Client: This site on a Sphingomonas SDR family NAD(P)-dependent oxidoreductase mixes greasy side chains with charges of both signs and open loop backbone. How does a minibinder cover the greasy parts while satisfying the polar ones?

The target is: MNGTAVVVGASEGIGAAIEAALIDEGAHGKVYGFARDRAGPERIDSLDEASIAAAAAHVGAGPAPSLVVIATDTGGVDHPSIADISREALERAFAINAIGPALVAKHFLPLLPTTGTPLLVMISGRDGSITDNRLGGGYARRASRAALTMLVKTLAIESTRAARRAVIVAIDPGNPADPERAALQILDGIEALGVRDSGKFLSWDGTEIAP

The starting binder is: GTEARIAELNAEIADLIEQIVDLTVEEYEVKAANPPNDPAAKARLKAIYQEIDALYARLKDVLMEYSALSGEHLSDEDIAQKIRDEAKARFAAQ

In silico complex, binder last:
């Protein structure tokens, strides 16, 4: 039984594709899609912790979620050179790509069941790997995604010590240009994850990405 | 010179796009010819996606050099949509 699924960042891109794929699959009794541009109980703005807490309370009033996917991303802005960075752009990237996901995890992790293998999946990107960084550029995105990798690892360690069943991973969706393909690949790949995978930074194909 | 390098990069971009289109058509063919969750089809699709992922990684490198030399920015998302549209058109024509 696959219970409830939750997608945060569901209005566009990989988040929208994952929500649609979960609905089409039909394996979950309820699929919640949260986004900044949605109304009432379906709204999450990752910059607004009260909206996150309210969404978690809404989900918590029903059956426990077995899957939470956090797919928020700043989008668009590229900082090719150190001369181009700004405090505001860096702060926004960290707020959306790292802090928001951590706050979502803060409020949603307690809702996950104590049995089975519930999943908390943070969509990230390979450009957050320090080891794999060859191209440079992309200061805000790379730095904020590297921060997310550390947060996932730290949360996984804490969760394991608390004897929680949740498997917590960061996933690079690979080719960002085809979100439907990425969504299907991610959903297929996460079916194989177990407690030994908690804290990992993974590619969509199941291979581990060096931090 | 710079104009010659830009021409080479344009040719590389076109070649990479064509390879991705060909693989995307093959993806559609595999999906159309096989029942859902067929193990051999899933294995082939995974291999196709790995090749596409590698080609997009190379395309990203080439697009960065092209932008640096030409001053022109080509959107990854627009290119991906063009690839999907072309692959759908070719598959439908078969």

Consultant: The structures and outcomes here are all computed predictions, not measurements. Initially, the binder's second helix makes most of the contacts. Its Tyr49, Gln50 and Asp53 gather around target Trp204, its Lys42 pairs with target Asp188, and its Met64 meets target Leu135. Each design is compared with the best so far, the parent sequence.

Client: Does the M64Y design bind more tightly or more loosely than the start?

Consultant: More tightly, by prediction, so it becomes the parent sequence. Like methionine, tyrosine rests against target Leu135. Its broad ring may cover that leucine better.

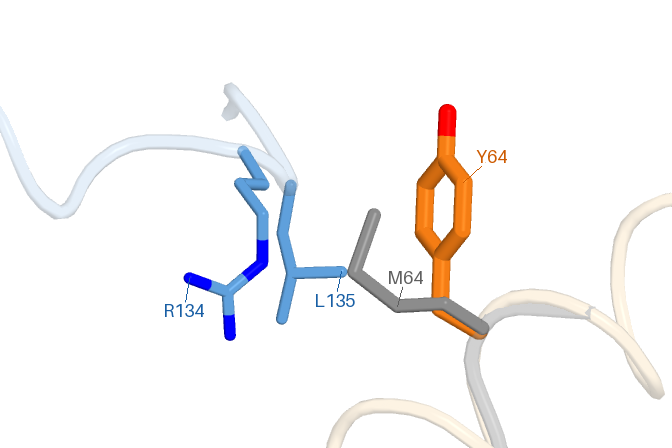
M64Y beside target Arg134 and Leu135, with the old side chain gray, the new one orange and target residues blue. The close-ups each come from a single predicted structure, whose polar contacts are dashed; a bond that most other predictions lack is treated as absent in the text.

Client: Do K42R, D53E and Y64H together favour binding or disfavour it?

Consultant: They strongly disfavour predicted binding. They alter the salt bridge to target Asp188, a hydrogen bond to target Trp204 and the cover over target Leu135. No reliable bound arrangement emerges, and no single swap can be blamed.

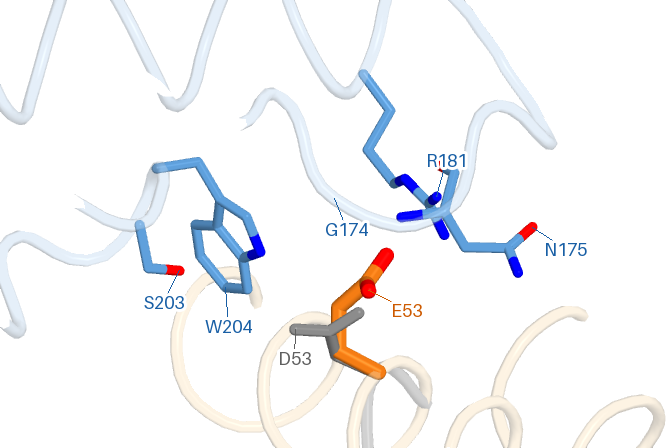
D53E overlaid on the parent pose, near target Asn175, Ser203 and Trp204.

Client: Following K46Q, Q50V and Y56M, how does the binder compare with the parent sequence?

Consultant: It is predicted to bind far worse. In the parent, Lys46 touches target Asp205, Gln50 hydrogen-bonds to it, and Tyr56 lies against target Asn175. Valine's side chain cannot make that hydrogen bond, which may be part of the cost.

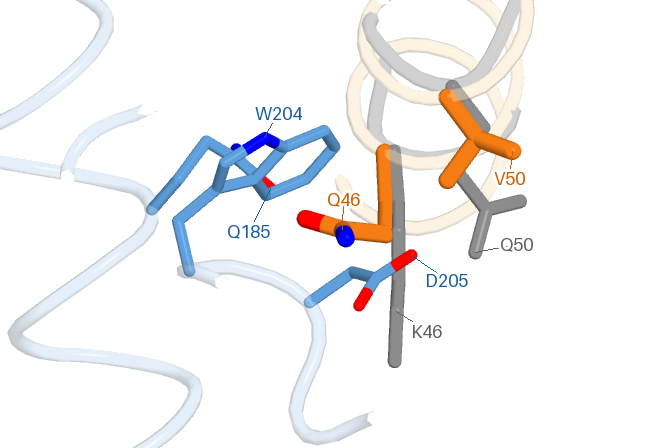
K46Q and Q50V overlaid on the parent pose, near target Trp204 and Asp205.

Client: Is binding gained or reduced with K46E, Y56K and K60Y?

Consultant: Greatly reduced, in the model. Glutamate at binder position 46 could repel target Asp205, while the other swaps replace side chains touching target Asn175 and Leu135. Without a dependable pose, that remains inference.

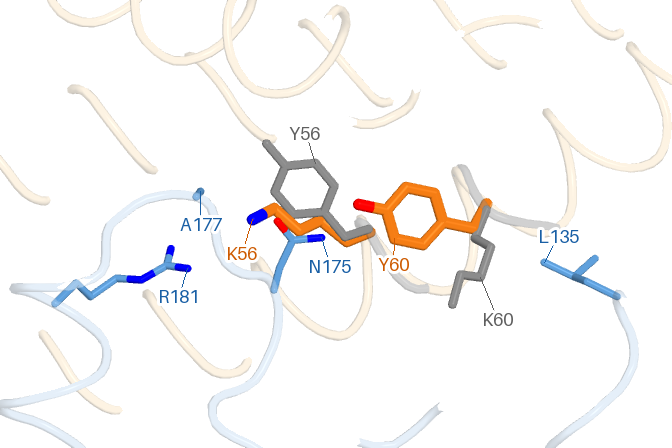
K60Y and Y56K overlaid on the parent pose, near target Leu135 and Asn175.

Client: If the H73L design were built, would it beat the parent sequence?

Consultant: Probably not; it is expected to fall short. His73, in a binder loop, has no consistent partner here. Leucine reaches target Val77, but binder Gln50 loses its packing against target Asp205, so a new greasy contact need not be a net gain.

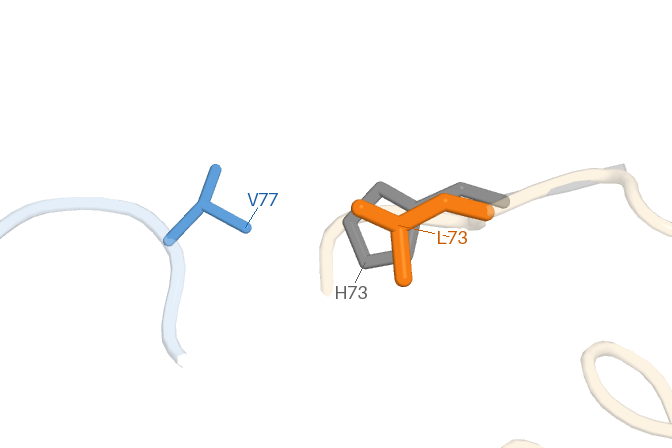
H73L beside target Val77.

Client: Do Q50Y, D53M and R84V make binding tighter or looser?

Consultant: Much looser, by prediction, with no settled placement. The original side chains hydrogen-bond to target Asp205, Trp204 and the Ala177 backbone, respectively. Trading them for greasier groups plausibly leaves those partners unsatisfied.

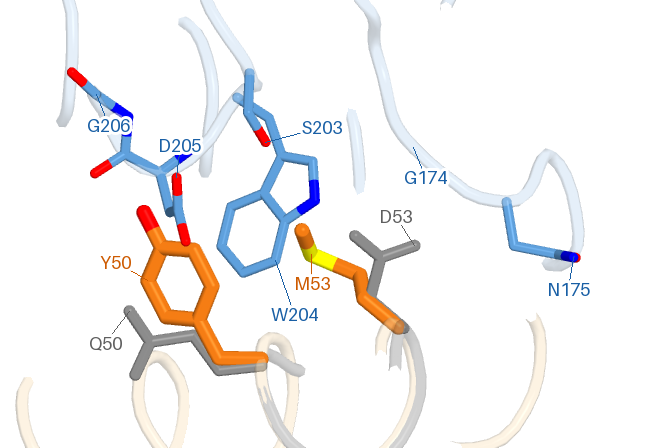
D53M and Q50Y overlaid on the parent pose, near target Asn175, Trp204 and Asp205.

Client: Do K46Q, Y49N and D53E favour binding or disfavour it?

Consultant: They heavily disfavour it in the model. Binder Tyr49 lies against target Arg181, Gln185 and Trp204, a space that small, polar asparagine probably cannot fill. The residues meeting target Asp205 and hydrogen-bonding to Trp204 change too, so the cause is uncertain.

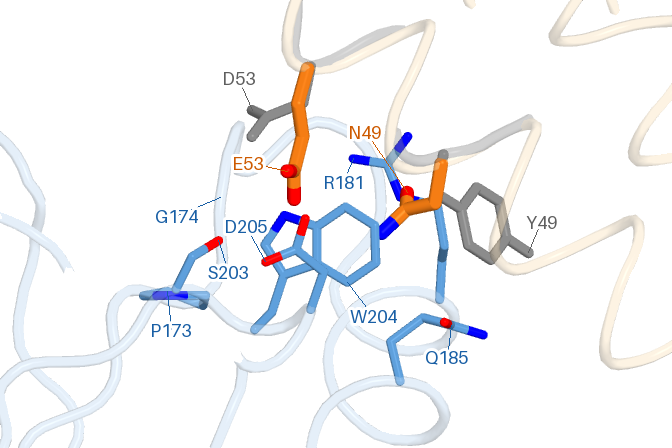
D53E and Y49N overlaid on the parent pose, near target Arg181, Gln185 and Trp204.

Client: How does the binder compare after K42N, Y56T and K60Q?

Consultant: Its computed binding is far worse. Asparagine cannot keep the salt bridge to target Asp188, and the shorter threonine and glutamine may not reach target Asn175 and Leu135. There is no trustworthy complex to confirm either idea.

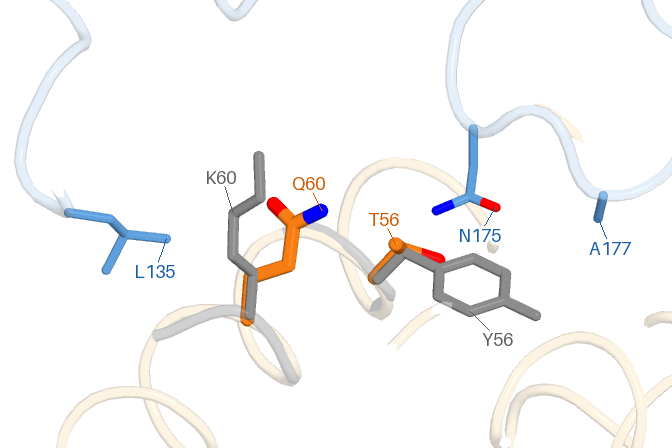
K60Q and Y56T overlaid on the parent pose, near target Leu135 and Asn175.

Client: Is binding gained or reduced with Y64D alone?

Consultant: Sharply reduced, by prediction. The ring covering target Leu135 becomes a short, charged group, and the binder no longer docks convincingly. Aspartate is costly to strip of water, which likely makes it a poor neighbour for leucine.

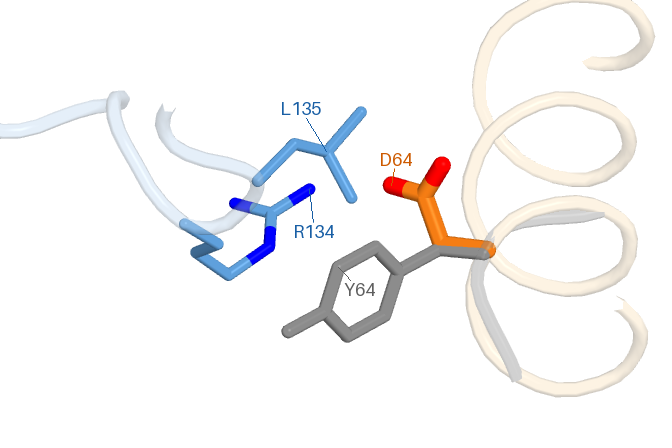
Y64D overlaid on the parent pose, near target Arg134 and Leu135.

Client: Would an E27M design beat the parent sequence?

Consultant: Probably not; it is predicted to fall far short. Glu27, on the binder's first helix, sits near target Asp178, so removing its charge might seem helpful. Instead the pose becomes uncertain, and the contacts don't explain why.

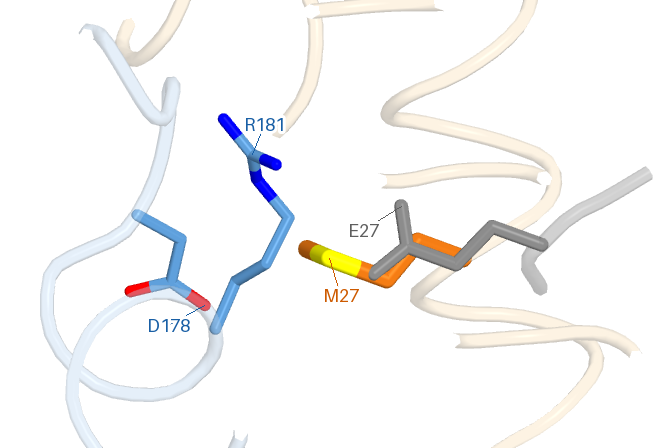
E27M near target Asp178 and Arg181.

Client: With Y49Q, I52Q and Y64D, is binding tighter or looser?

Consultant: Far looser, as modelled. The rings facing target Trp204 and Leu135 both go, along with an isoleucine that only grazes target Arg181. Y64D is damaging alone, so this says little about the other swaps.

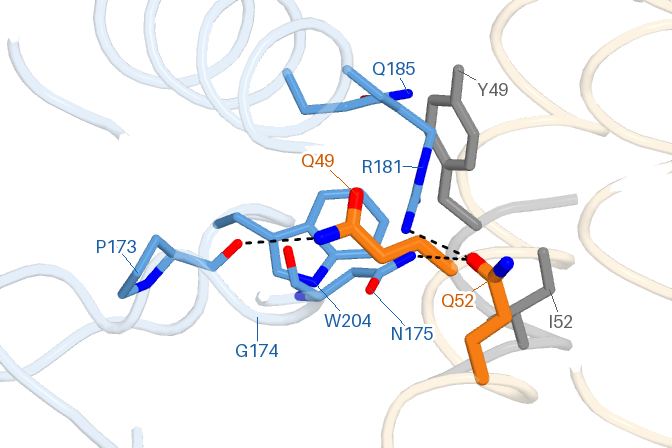
Y49Q and I52Q near target Arg181, Gln185 and Trp204.

Client: Do Y28K, K31F and Y49F favour binding or disfavour it?

Consultant: They favour predicted binding, and join M64Y in the parent sequence. The pose shifts, and first-helix positions that lacked steady partners engage. Binder Lys28 touches target Ala177 and forms a salt bridge with Asp178, while binder Phe31 lies against target Glu180, Arg181 and Leu184.

Binder Phe49, lacking the hydroxyl, keeps target Trp204 but moves from Arg181 and Gln185 to the target loop at Gly174, Asn175 and Pro176. Binder Lys46 and Gln50 let go of target Asp205. The wider footprint may outweigh that loss, though no swap earns individual credit.

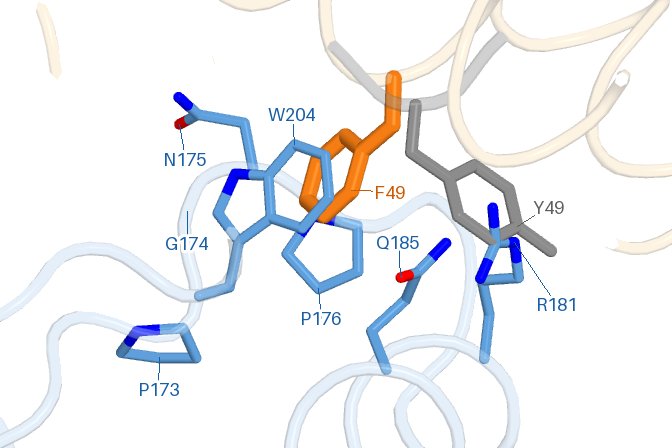
Y49F among target Gly174, Asn175, Pro176 and Trp204.

Client: Following K46R, Y64A and E77A, how does the binder compare?

Consultant: It is expected to bind much worse. The replaced residues touch target Trp204, Arg134 and Arg141, respectively. The alanines probably give up too much contact surface, though the variant has no credible pose to inspect.

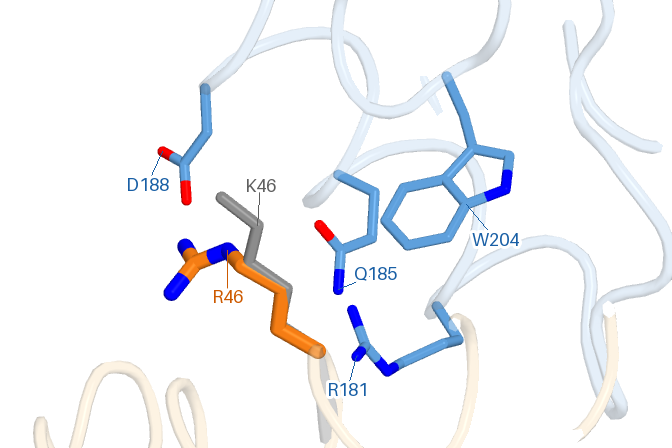
K46R overlaid on the parent pose, near target Gln185, Asp188 and Trp204.

Client: Is binding gained or reduced with K28L, F31A and D53E?

Consultant: Gained, by a large predicted margin, and all three are carried forward. Binder Leu28 keeps target Ala177 but gives up the salt bridge to Asp178. Binder Ala31 touches target Arg181 and hydrogen-bonds to it through the backbone, and binder Asn34 and Pro35 gain similar bonds. Removing the bulky ring may let that loop approach.

Binder Glu53 keeps the hydrogen bond to target Trp204 and, perhaps through its extra length, forms a salt bridge with target Arg126 despite nearby Asp172. D53E also appears in two losing designs, so its value may depend on its company.

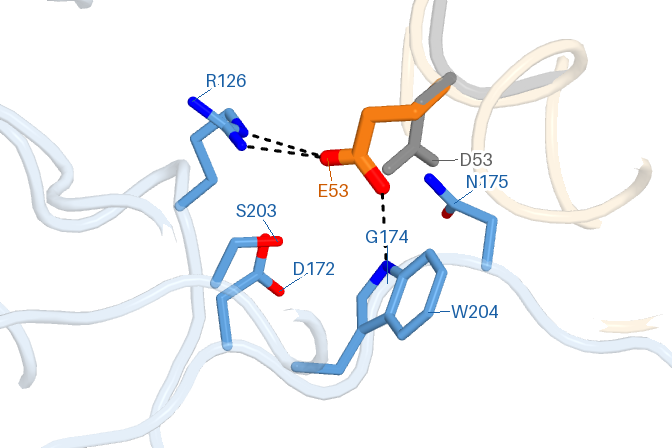
D53E among target Arg126, Asp172 and Trp204.

Client: Would a design with E53F, H73Q and K88R beat that parent sequence?

Consultant: Probably not; its predicted binding is far weaker. Binder Phe53 touches target Arg126 but loses the salt bridge and the bond to Trp204. Binder Gln73 still bonds to the backbone of target Leu135 without nestling against it, and binder Arg88 trades packing on target Ala177 for a bond to its backbone. Losing the carboxylate is a plausible cause, but it isn't isolated.

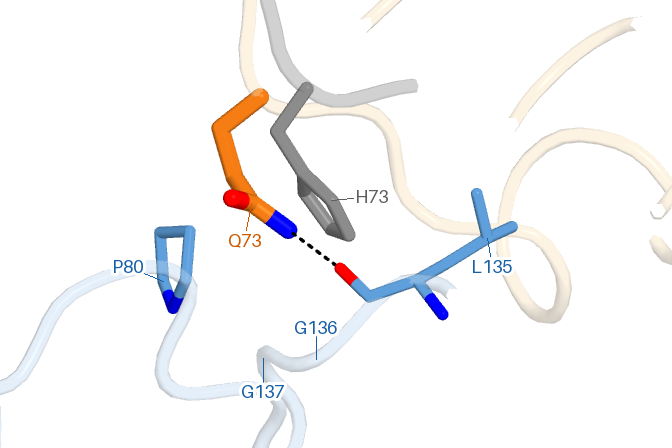
H73Q near target Pro80, Leu135, Gly136 and Gly137.

Client: Which design is best overall?

Consultant: The one carrying Y28L, K31A, Y49F, D53E and M64Y relative to the start. It is predicted to bind far better, with a confidently modelled interface.

Its sequence is: GTEARIAELNAEIADLIEQIVDLTVEELEVAAANPPNDPAAKARLKAIFQEIEALYARLKDVLYEYSALSGEHLSDEDIAQKIRDEAKARFAAQ

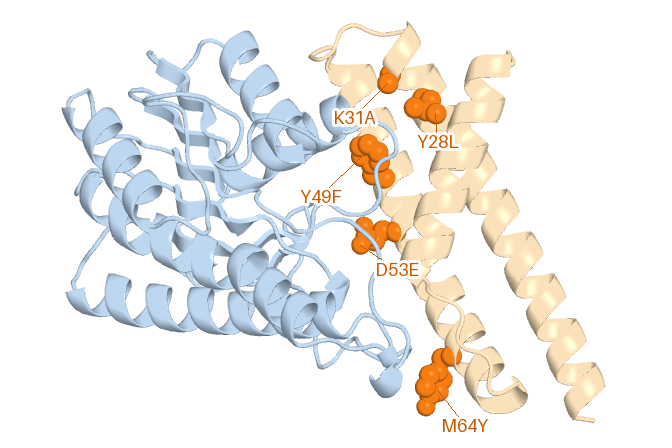
The final complex, with the target pale blue, the binder pale orange and side chains that differ from the start as orange spheres.

Client: So what does this target want from a binder?

Consultant: The predictions favour aromatic rings on the binder's second helix: Phe49 against target Pro176, Arg181 and Trp204, and Tyr64 by the target's Arg134 and Leu135 loop. They also favour matched polar partners, with binder Lys42 meeting target Asp188, Gln50 meeting target Asp205, and Glu53 meeting target Arg126 and Trp204.

On the first helix, they favour Leu28 against target Ala177, a small residue at 31 where backbone bonds to target Arg181 form, and keeping Glu27, which ends up bonded to the backbone of target Ala177 and Asp178.

Single swaps argue against aspartate at binder position 64, methionine at 27 and leucine at 73. Grouped swaps suggest, less firmly, avoiding small polar residues at 49 and greasy replacements at 50 and 53.